The target is a CBS domain protein from Pseudomonadota, and the sequence shown may be only one domain of it. The binder is an 80-residue miniprotein. Everything here, structures and binding outcomes alike, was computed; none of it was measured.

Target sequence: MISVDEIMSSTVYTLTPGNCVLEARLLMNEKRIRHIPIIEDARLVGLVSQRDVLAASDSSLHELSERSRLQLEQEHKLREIMSTEVATIDYRDSLKSAALRMRKYRYGCLPVLQSGKLVGIVTDTDFVGIAVHLIEQLEEADSETWGDDFESDNNSLPGTEANIDSVV

Starting binder: HPGPYVVIKVEFPYDNIVTVWQIPPENVEERLPEIKRHVKSLKKLGAKVKVEVSPLAIPVDFEDNKEEAEEVKEELKKYL

This is the structural model for those sequences.
């Protein structure tokens, strides 16, 4: 069993309800993150996604100058756009359980709590990296089994064998 | 107002949680009372405060605001 605390992000960037939309956009761009937990007095009170920020920035669908967009984004606070009913997981929950919940309810991010305190986040994009890692481990195990049997030159090496069973 | 921002970070080194504010230097005085309340509360819980100047990813003339942002940074270090 792999728990969430083994995989979750090591640094969690947060904002407050009093921060503005521009601050969220800047932080998301700088850190290349798509979700930001919203904290007040060390307590999780909300969540903002990149989609939330884009909607708040482009809601008019009118052509805006960059200056006008920046001014609007500074005037609107995150408490106005954040999700306040935030699904969370415990840091000891299994990674499988987290993935199943994210798929079933279409969550892009699950904040991770330890005794009610925010300690991490897990995102849907984290699972792409996990999948690559697991695939590489499977391929490496096959290579190690295969590689111990050779002393020949490199000219012909039949014997590629996939040890991975695909089950529907 | 594109340009470098004053960045205030409050972090718990043990927990790796970082709360961030990114403020144009000219807006710092307006925002400071609320930020100070959060900073004071978090420092009682063991958080550390860092003040930096950070460029934006948006195309801006970085040098136009840098001196002002550095001056505000040094003032904030004394205040926070």
């Amino acid at each position: 069993m792999i728990s969430v605390d083994e995989i979750m992000s090591s640094t969690v960037y947060t904002l407050t309800p009093g921060n503005c939309v521009l601050e969220a956009r800047l932080l998301m761009n700088e850190k290349r993150i798509r979700h930001i937990p919203i904290i007040e007095d060390a307590r999780l009170v909300g969540l903002v996604s990149q989609r939330d920020v884009l909607a708040a920035s482009d809601s008019s669908l009118h052509e805006l100058s960059e200056r006008s967009r920046l001014q609007l984004e500074q005037e609107h606070k995150l408490r106005e756009i954040m999700s306040t009913e935030v699904a969370t997981i415990d840091y000891r929950d299994s990674l499988k359980s987290a993935a199943l919940r994210m798929r079933k309810y279409r969550y892009g991010c699950l904040p991770v709590l330890q005794s009610g305190k925010l300690v991490g986040i897990v995102t849907d994009t984290d699972f792409v990296g996990i999948a690559v890692h697991l695939i590489e481990q499977l391929e490496e195990a096959d290579s190690e089994t295969w590689g111990d049997d050779f002393e020949s030159d490199n000219n012909s090496l039949p014997g590629t064998e996939a040890n991975i069973d695909s089950v529907v | 107002h594109p340009g470098p921002y004053v960045v205030i970070k409050v972090e718990f080194p043990y927990d790796n949680i970082v709360t961030v504010w990114q403020i144009p230097p000219e807006n710092v005085e307006e925002r400071l009372p609320e930020i100070k309340r959060h900073v004071k509360s978090l420092k009682k819980l063991g958080a550390k405060v860092k003040v930096e100047v950070s460029p934006l990813a948006i195309p801006v003339d970085f040098e136009d605001n840098k001196e002002e942002a550095e001056e505000v940074k040094e003032e904030l270090k004394k205040y926070l």

In the starting model, the binder laid its second strand along a strand of the target. The backbones of N16, V18 and V20 paired with the target's V12 and T14, while I17 sat against V12, L118 and V119. Next to this, Q22 and L56 touched the target's L26, and W21 leaned on T16. The binder's first helix supplied N27, hydrogen-bonded to the target's Q74, and R31, in a salt bridge with E23. At the edge, the loop residue D15 paired with K117. This was the first parent sequence.

The first step was Q22Y, at the end of strand 2. In comparison to the parent sequence, the binder carrying it was predicted to show a gain in affinity for the target. Q22 had packed only on L26; Y22 covered E23, L26 and L27 and hydrogen-bonded to E30, with the backbone bond to E23 intact. A likely reason is that an aromatic ring with a hydroxyl suits a greasy patch beside an acid. Q22Y entered the parent sequence.

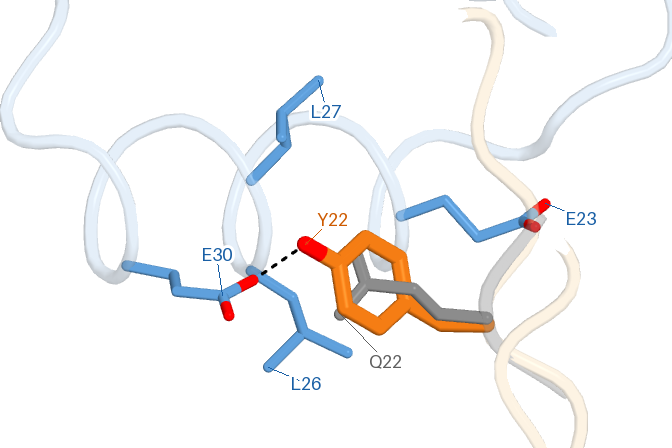
Close-up of Q22Y, with the old side chain in gray, the new one in orange and the target's E23, L26, L27 and E30 in blue. Throughout, dashed lines are the polar contacts of just the one model drawn; only those that persist from model to model count as bonds in the text.

The next step paired I17Q, in the middle of strand 2, with E26S, at the start of the helix. With both mutations, the complex was expected to form about as readily as before. I17 had packed on V12, L118 and V119; Q17 packed on T14 instead and hydrogen-bonded to the backbone of L118. Neither E26 nor S26 held a lasting contact. The new polar contacts may have offset the lost hydrophobic ones. The parent sequence stayed as it was.

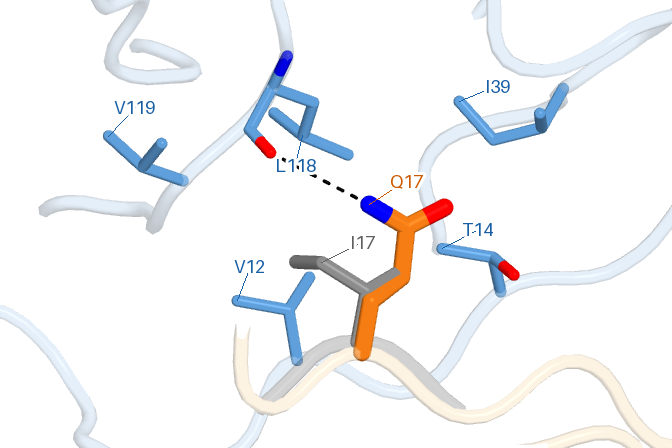
Close-up of I17Q, with the target's V12, T14, I39, L118 and V119.

R37N followed, on the helix. Introduced into the parent sequence, it produced no clear net change in predicted binding. Neither the arginine nor the asparagine made a steady contact in these models, though the neighboring H38 lost its packing on the target's T16. With so little resting on R37 at this stage, a neutral result is unsurprising. The mutation was not carried forward.

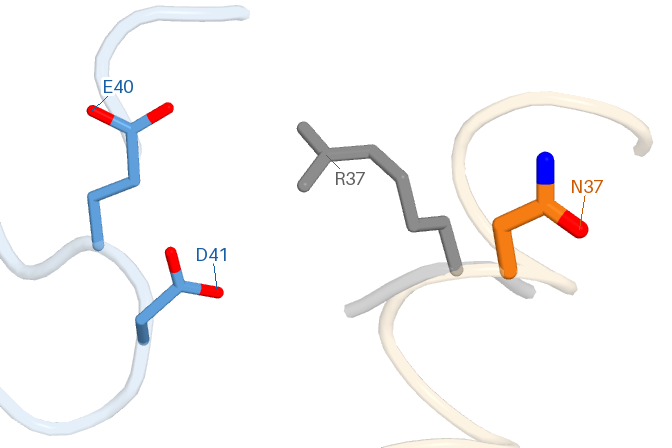
Close-up of R37N, with the target's E40 and D41.

D15T changed the loop just before strand 2. Carrying it, the binder formed a modelled interaction that roughly matched that of the parent sequence. D15 had made a salt bridge with the target's K117, whereas T15 had only a marginal contact with V119. The charge pair therefore seems to have contributed little on balance. D15 was retained.

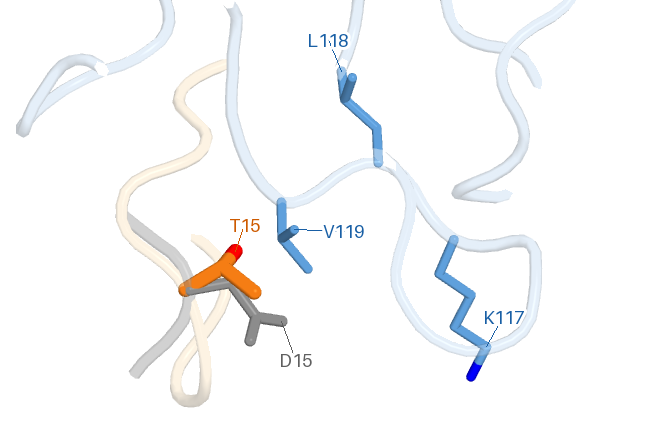
Close-up of D15T, with the target's K117, L118 and V119.

Three mutations came together in the following step: I17H and Y22L on strand 2, and L56A on strand 3. The interaction made by this variant was predicted to lose a great deal of strength against the parent sequence. I17 had packed on V12, L118 and V119, and Y22 had covered E23, L26 and L27 while bonding to E30; L56 had no steady contact at this point. The variant's placement was too uncertain to read new contacts from, so the blame cannot be divided. None of the three was kept.

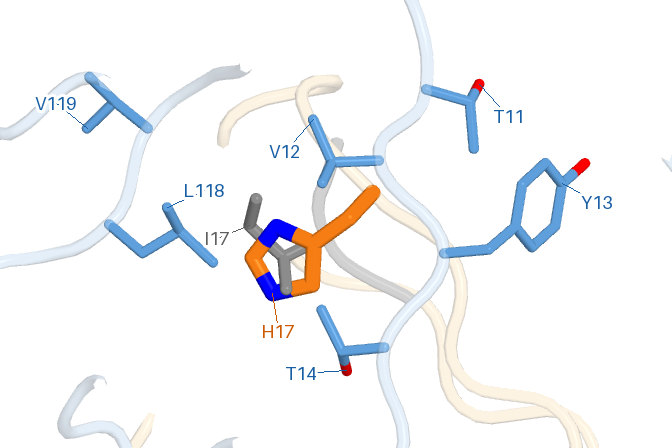
Close-up of I17H, laid onto the earlier design's pose, with the target's T11, V12, Y13, T14, L118 and V119.

V20Y, also on strand 2, came next. Against the target, it made for an essentially unchanged binder, by prediction. V20 had worked through its backbone, bonded to T14 and N19. Y20 kept those bonds and added packing on Y13, L27 and K31 and a hydrogen bond to K31, while V18 lost its packing on Y13. The larger side chain was accommodated, but its extra contacts brought no clear benefit. Valine stayed.

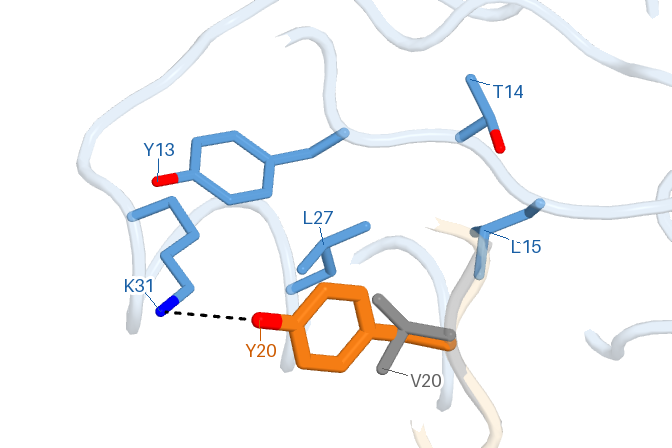
Close-up of V20Y, with the target's Y13, T14, L15, L27 and K31.

The same position was then changed by V20K. In comparison to the parent sequence, the binder carrying it was predicted to show a large loss of affinity for the target. K20 kept the backbone bonds to T14 and N19 and even gained a salt bridge with E30, but it also sat close to the target's K31. Repulsion between the two positive charges is a plausible cause, since the uncharged tyrosine had been tolerated beside the same lysine. Valine stayed again.

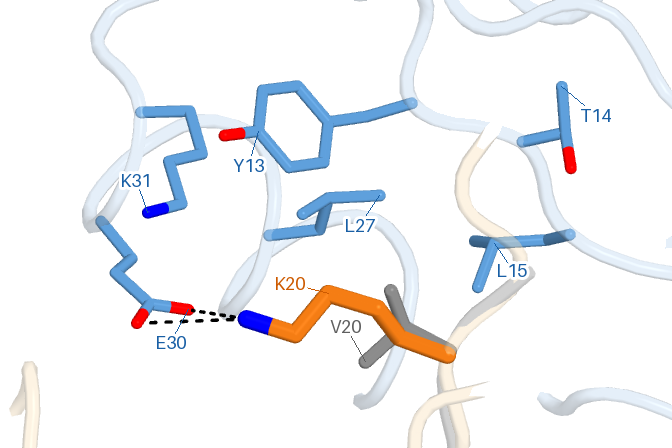
Close-up of V20K, with the target's Y13, T14, L15, L27, E30 and K31.

The next step combined R31K, E34D and H38M, all on the helix. With these mutations, the complex was expected to form far less readily. In the parent sequence, R31 held a salt bridge with E23, H38 packed on T16, and E34 had slight contact with G18 and R79. The variant's pose was not reliable enough to show what replaced them, and the three effects cannot be separated. The parent sequence was unchanged.

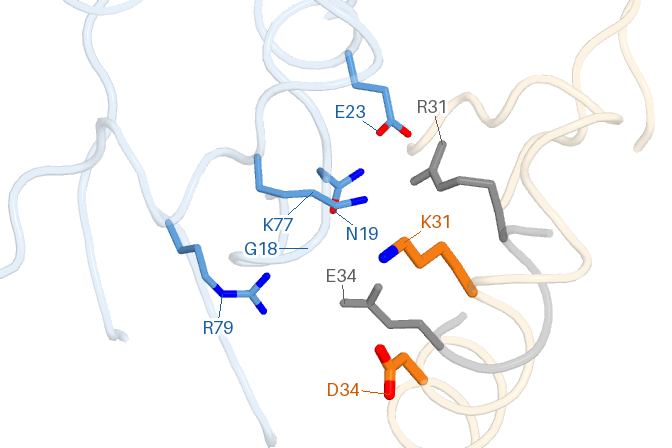
Close-up of R31K and E34D, laid onto the earlier design's pose, with the target's G18, N19, E23, K77 and R79.

P55N and L56F, on strand 3, were tried with F62G in the loop beyond it. Introduced into the parent sequence, the trio produced a gain in predicted binding. Before, none of the three positions had a steady contact. Afterwards F56 packed on L26 and E30, while N55 and G62 still touched nothing steadily. Nearby, I58 gained packing on L70 and D61 a salt bridge with R67. The aromatic ring probably helped by covering L26, but no variant isolated it. All three mutations joined the parent sequence.

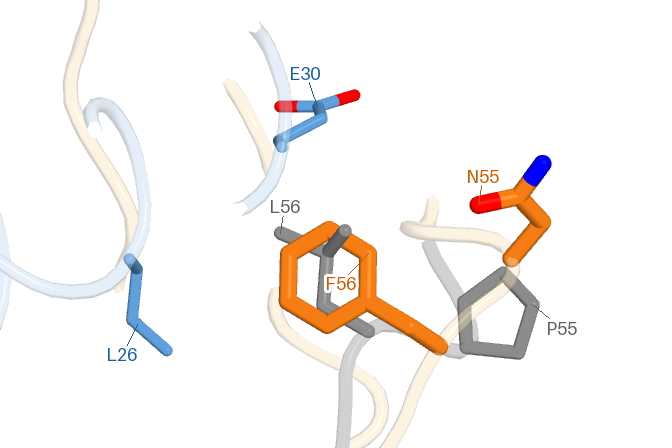
Close-up of L56F and P55N, with the target's L26 and E30.

I8L was a swap of similar hydrophobic residues on strand 1. Carrying it, the binder formed an interaction predicted to be much weaker than that of the parent sequence. Residue 8 had no steady target contact either way. Elsewhere, H1 lost its packing on Q74, V20 its backbone bond to N19 and Y22 its packing on E23, while W21 gained packing on N19. These shifts do not fully explain so large a loss. Isoleucine was retained.

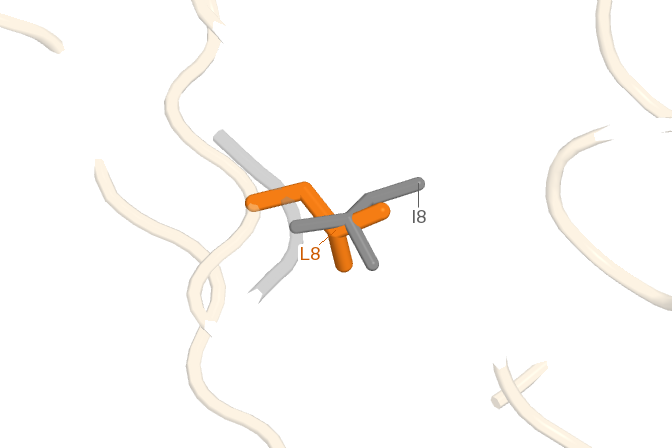
Close-up of I8L, where no target residue is close enough to be drawn.

D61N, in the loop after strand 3, removed a negative charge. The variant's interaction was predicted to keep roughly the strength of the parent sequence. D61 had formed a salt bridge with R67; N61 held no steady contact. H1, R37 and I58 also lost their contacts with Q74, E40 and L70. On this evidence, the salt bridge at position 61 was dispensable. Aspartate stayed.

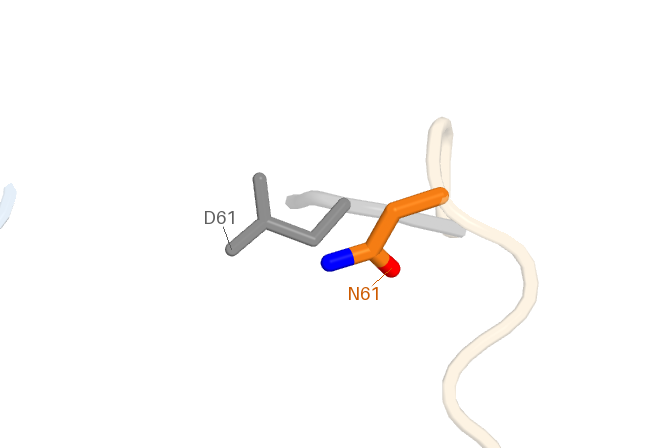
Close-up of D61N, with the old binder laid onto the new pose and no target residue close enough to be drawn.

V20I and Y22S, on strand 2, were then joined by P24L in the following loop. Against the target, they made for a binder predicted to be about unchanged. I20 kept V20's backbone bonds and added packing on Y13. S22 kept the backbone bond to E23 but lost the tyrosine's packing on E23, L26, L27 and E30 and its hydrogen bond to E30. Residue 24 had only slight contact with Q74 throughout. The contacts do not show what made up for the missing ring. None of these mutations was adopted.

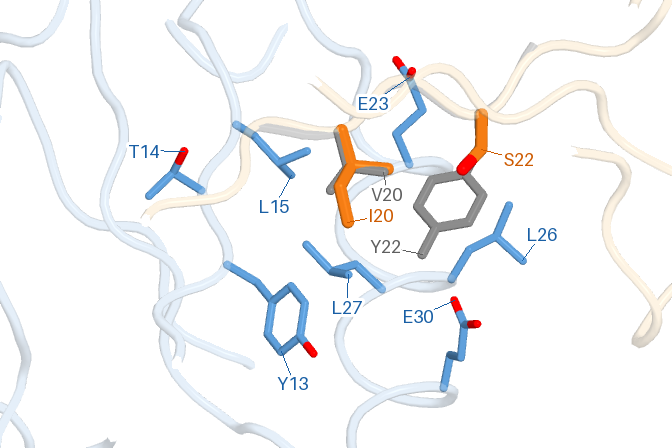
Close-up of V20I and Y22S, with the target's Y13, T14, L15, E23, L26, L27 and E30.

V39K, on the helix, and A47K, in a loop, were introduced together. In comparison to the parent sequence, the binder carrying both was predicted to show a gain in affinity for the target. Neither position touched the target steadily before or after. Elsewhere, K9 gained a salt bridge with E30, N16 a hydrogen bond to the backbone of V119, and I17 packing on T14; H1, Y5 and N16 each lost a packing contact. Any benefit looks indirect, and its source is unclear. Both lysines entered the parent sequence.

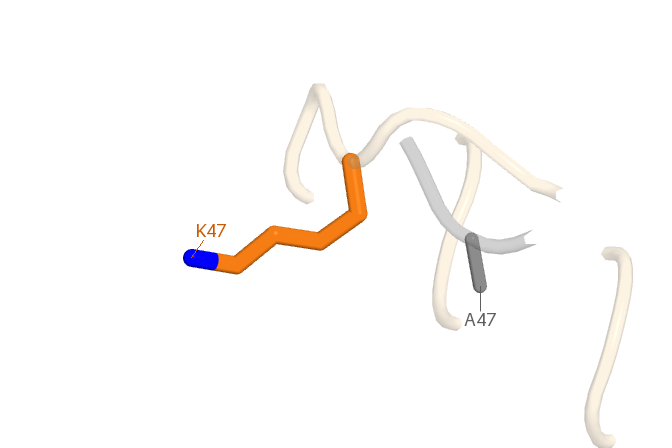
Close-up of A47K, with the old binder laid onto the new pose and no target residue close enough to be drawn.

P4E altered the loop before strand 1. With it, the complex was expected to form far less readily. Neither proline nor glutamate had a steady contact, but K9 lost its salt bridge with E30, N16 its bond to V119 and I17 its packing on T14. Y5, I17 and L42 gained packing on L22, V119 and A42. Why the loss was so large is not clear from these contacts. Proline stayed.

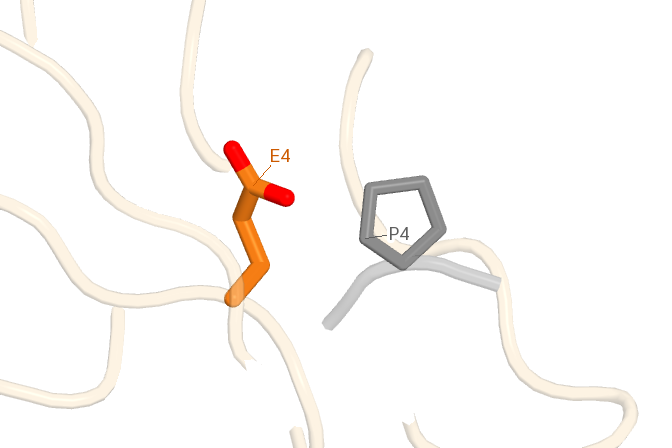
Close-up of P4E, with the old binder laid onto the new pose and no target residue close enough to be drawn.

V60L lengthened a hydrophobic side chain in the loop after strand 3. Introduced into the parent sequence, it produced a large loss in predicted binding. V60 had packed on E66 and R67; L60 had no steady contact. K9, N16 and I17 lost the same contacts as with P4E, though Y5 and L42 gained some packing. The bulkier leucine may simply fit this spot poorly. Valine was retained.

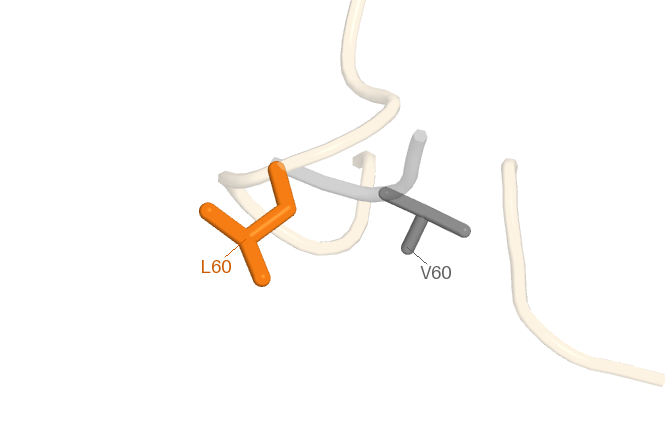
Close-up of V60L, with the old binder laid onto the new pose and no target residue close enough to be drawn.

N16Q, at the loop leading into strand 2, was combined with R31K and R37Q on the helix. Carrying all three, the binder formed an interaction predicted to be much weaker than that of the parent sequence. N16 had bonded to the backbones of S10 and V119; Q16 instead packed on S10 and T11 and bonded to T11. K31 exchanged the salt bridge with E23 for a bond to the backbone of G18, near the like-charged K77. Q37 lost R37's salt bridge with D41. Losing two charge pairs may have hurt, but the shares cannot be separated. The parent sequence stood.

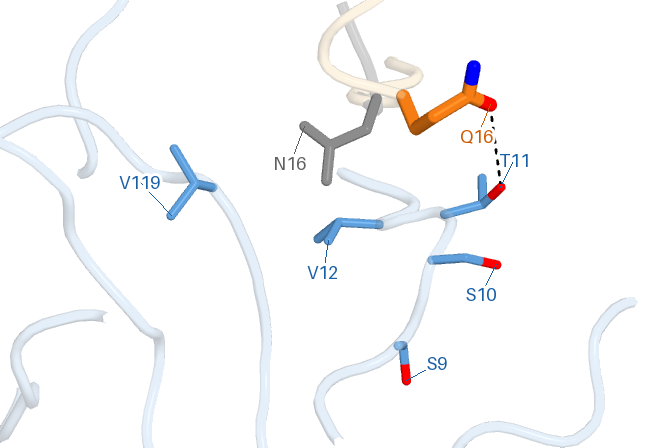
Close-up of N16Q, with the target's S9, S10, T11, V12 and V119.

N16G stripped the side chain from that same loop position. The variant's interaction was predicted to keep about the strength of the parent sequence. The side-chain bonds to the backbones of S10 and V119 disappeared, but the backbone pairing with V12 remained. That pairing may be the more important role of residue 16. Asparagine stayed.

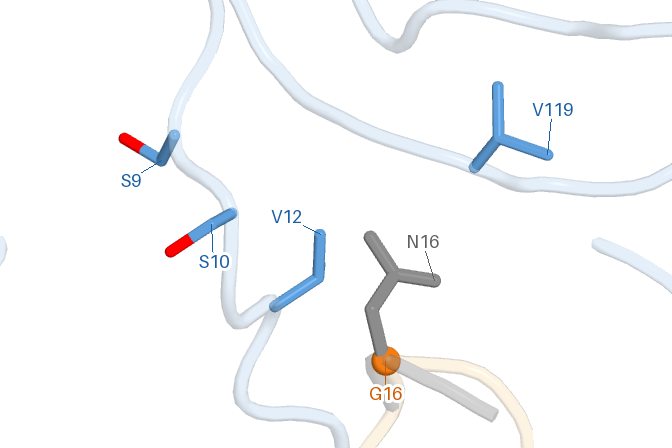
Close-up of N16G, with the target's S9, S10, V12 and V119.

The best design overall was therefore the parent sequence carrying Q22Y, P55N, L56F, F62G, V39K and A47K, predicted to bind far better than the starting binder.

Best design: HPGPYVVIKVEFPYDNIVTVWYIPPENVEERLPEIKRHKKSLKKLGKKVKVEVSNFAIPVDGEDNKEEAEEVKEELKKYL

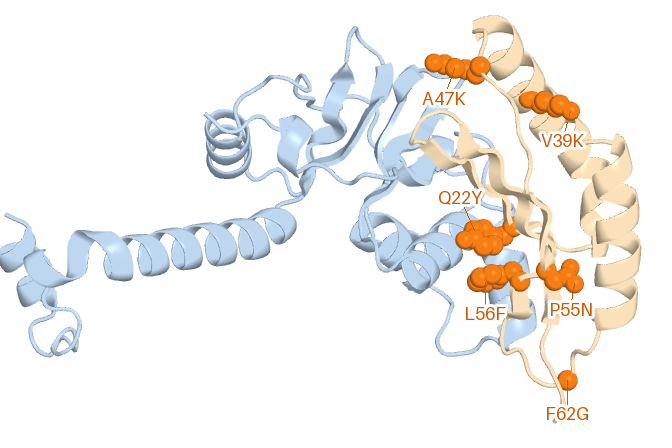
The whole final complex, with the target in pale blue, the binder in pale orange and the side chains that differ from the start as orange spheres.

For this target, the predictions favor a binder strand whose residues 16, 18 and 20 pair with the backbone of V12 and T14. Position 16 tolerated glycine, so its side chain matters less. Position 20 accepted valine or tyrosine, and isoleucine in a combination, but a lysine near the target's K31 should be avoided. At 17, isoleucine suits the surface around T14 and L118, and glutamine also held up when tested with E26S.

Around L26, L27 and E30, aromatic side chains look useful: tyrosine at 22 and, less certainly, phenylalanine at 56. The tyrosine's value has a caveat, because serine was tolerated there alongside two other mutations. On the helix, arginine at 31 is the prudent choice opposite E23, since both combinations containing R31K did badly, although neither isolates it. R37 can face D41, but asparagine was tolerated there in an earlier parent sequence. The salt bridges made by D15 and D61 appear dispensable.

Finally, P4, I8 and V60 are best left alone. Each single change there was predicted to be costly, even though P4 and I8 do not touch the target steadily, so a position away from the interface is not automatically free to vary.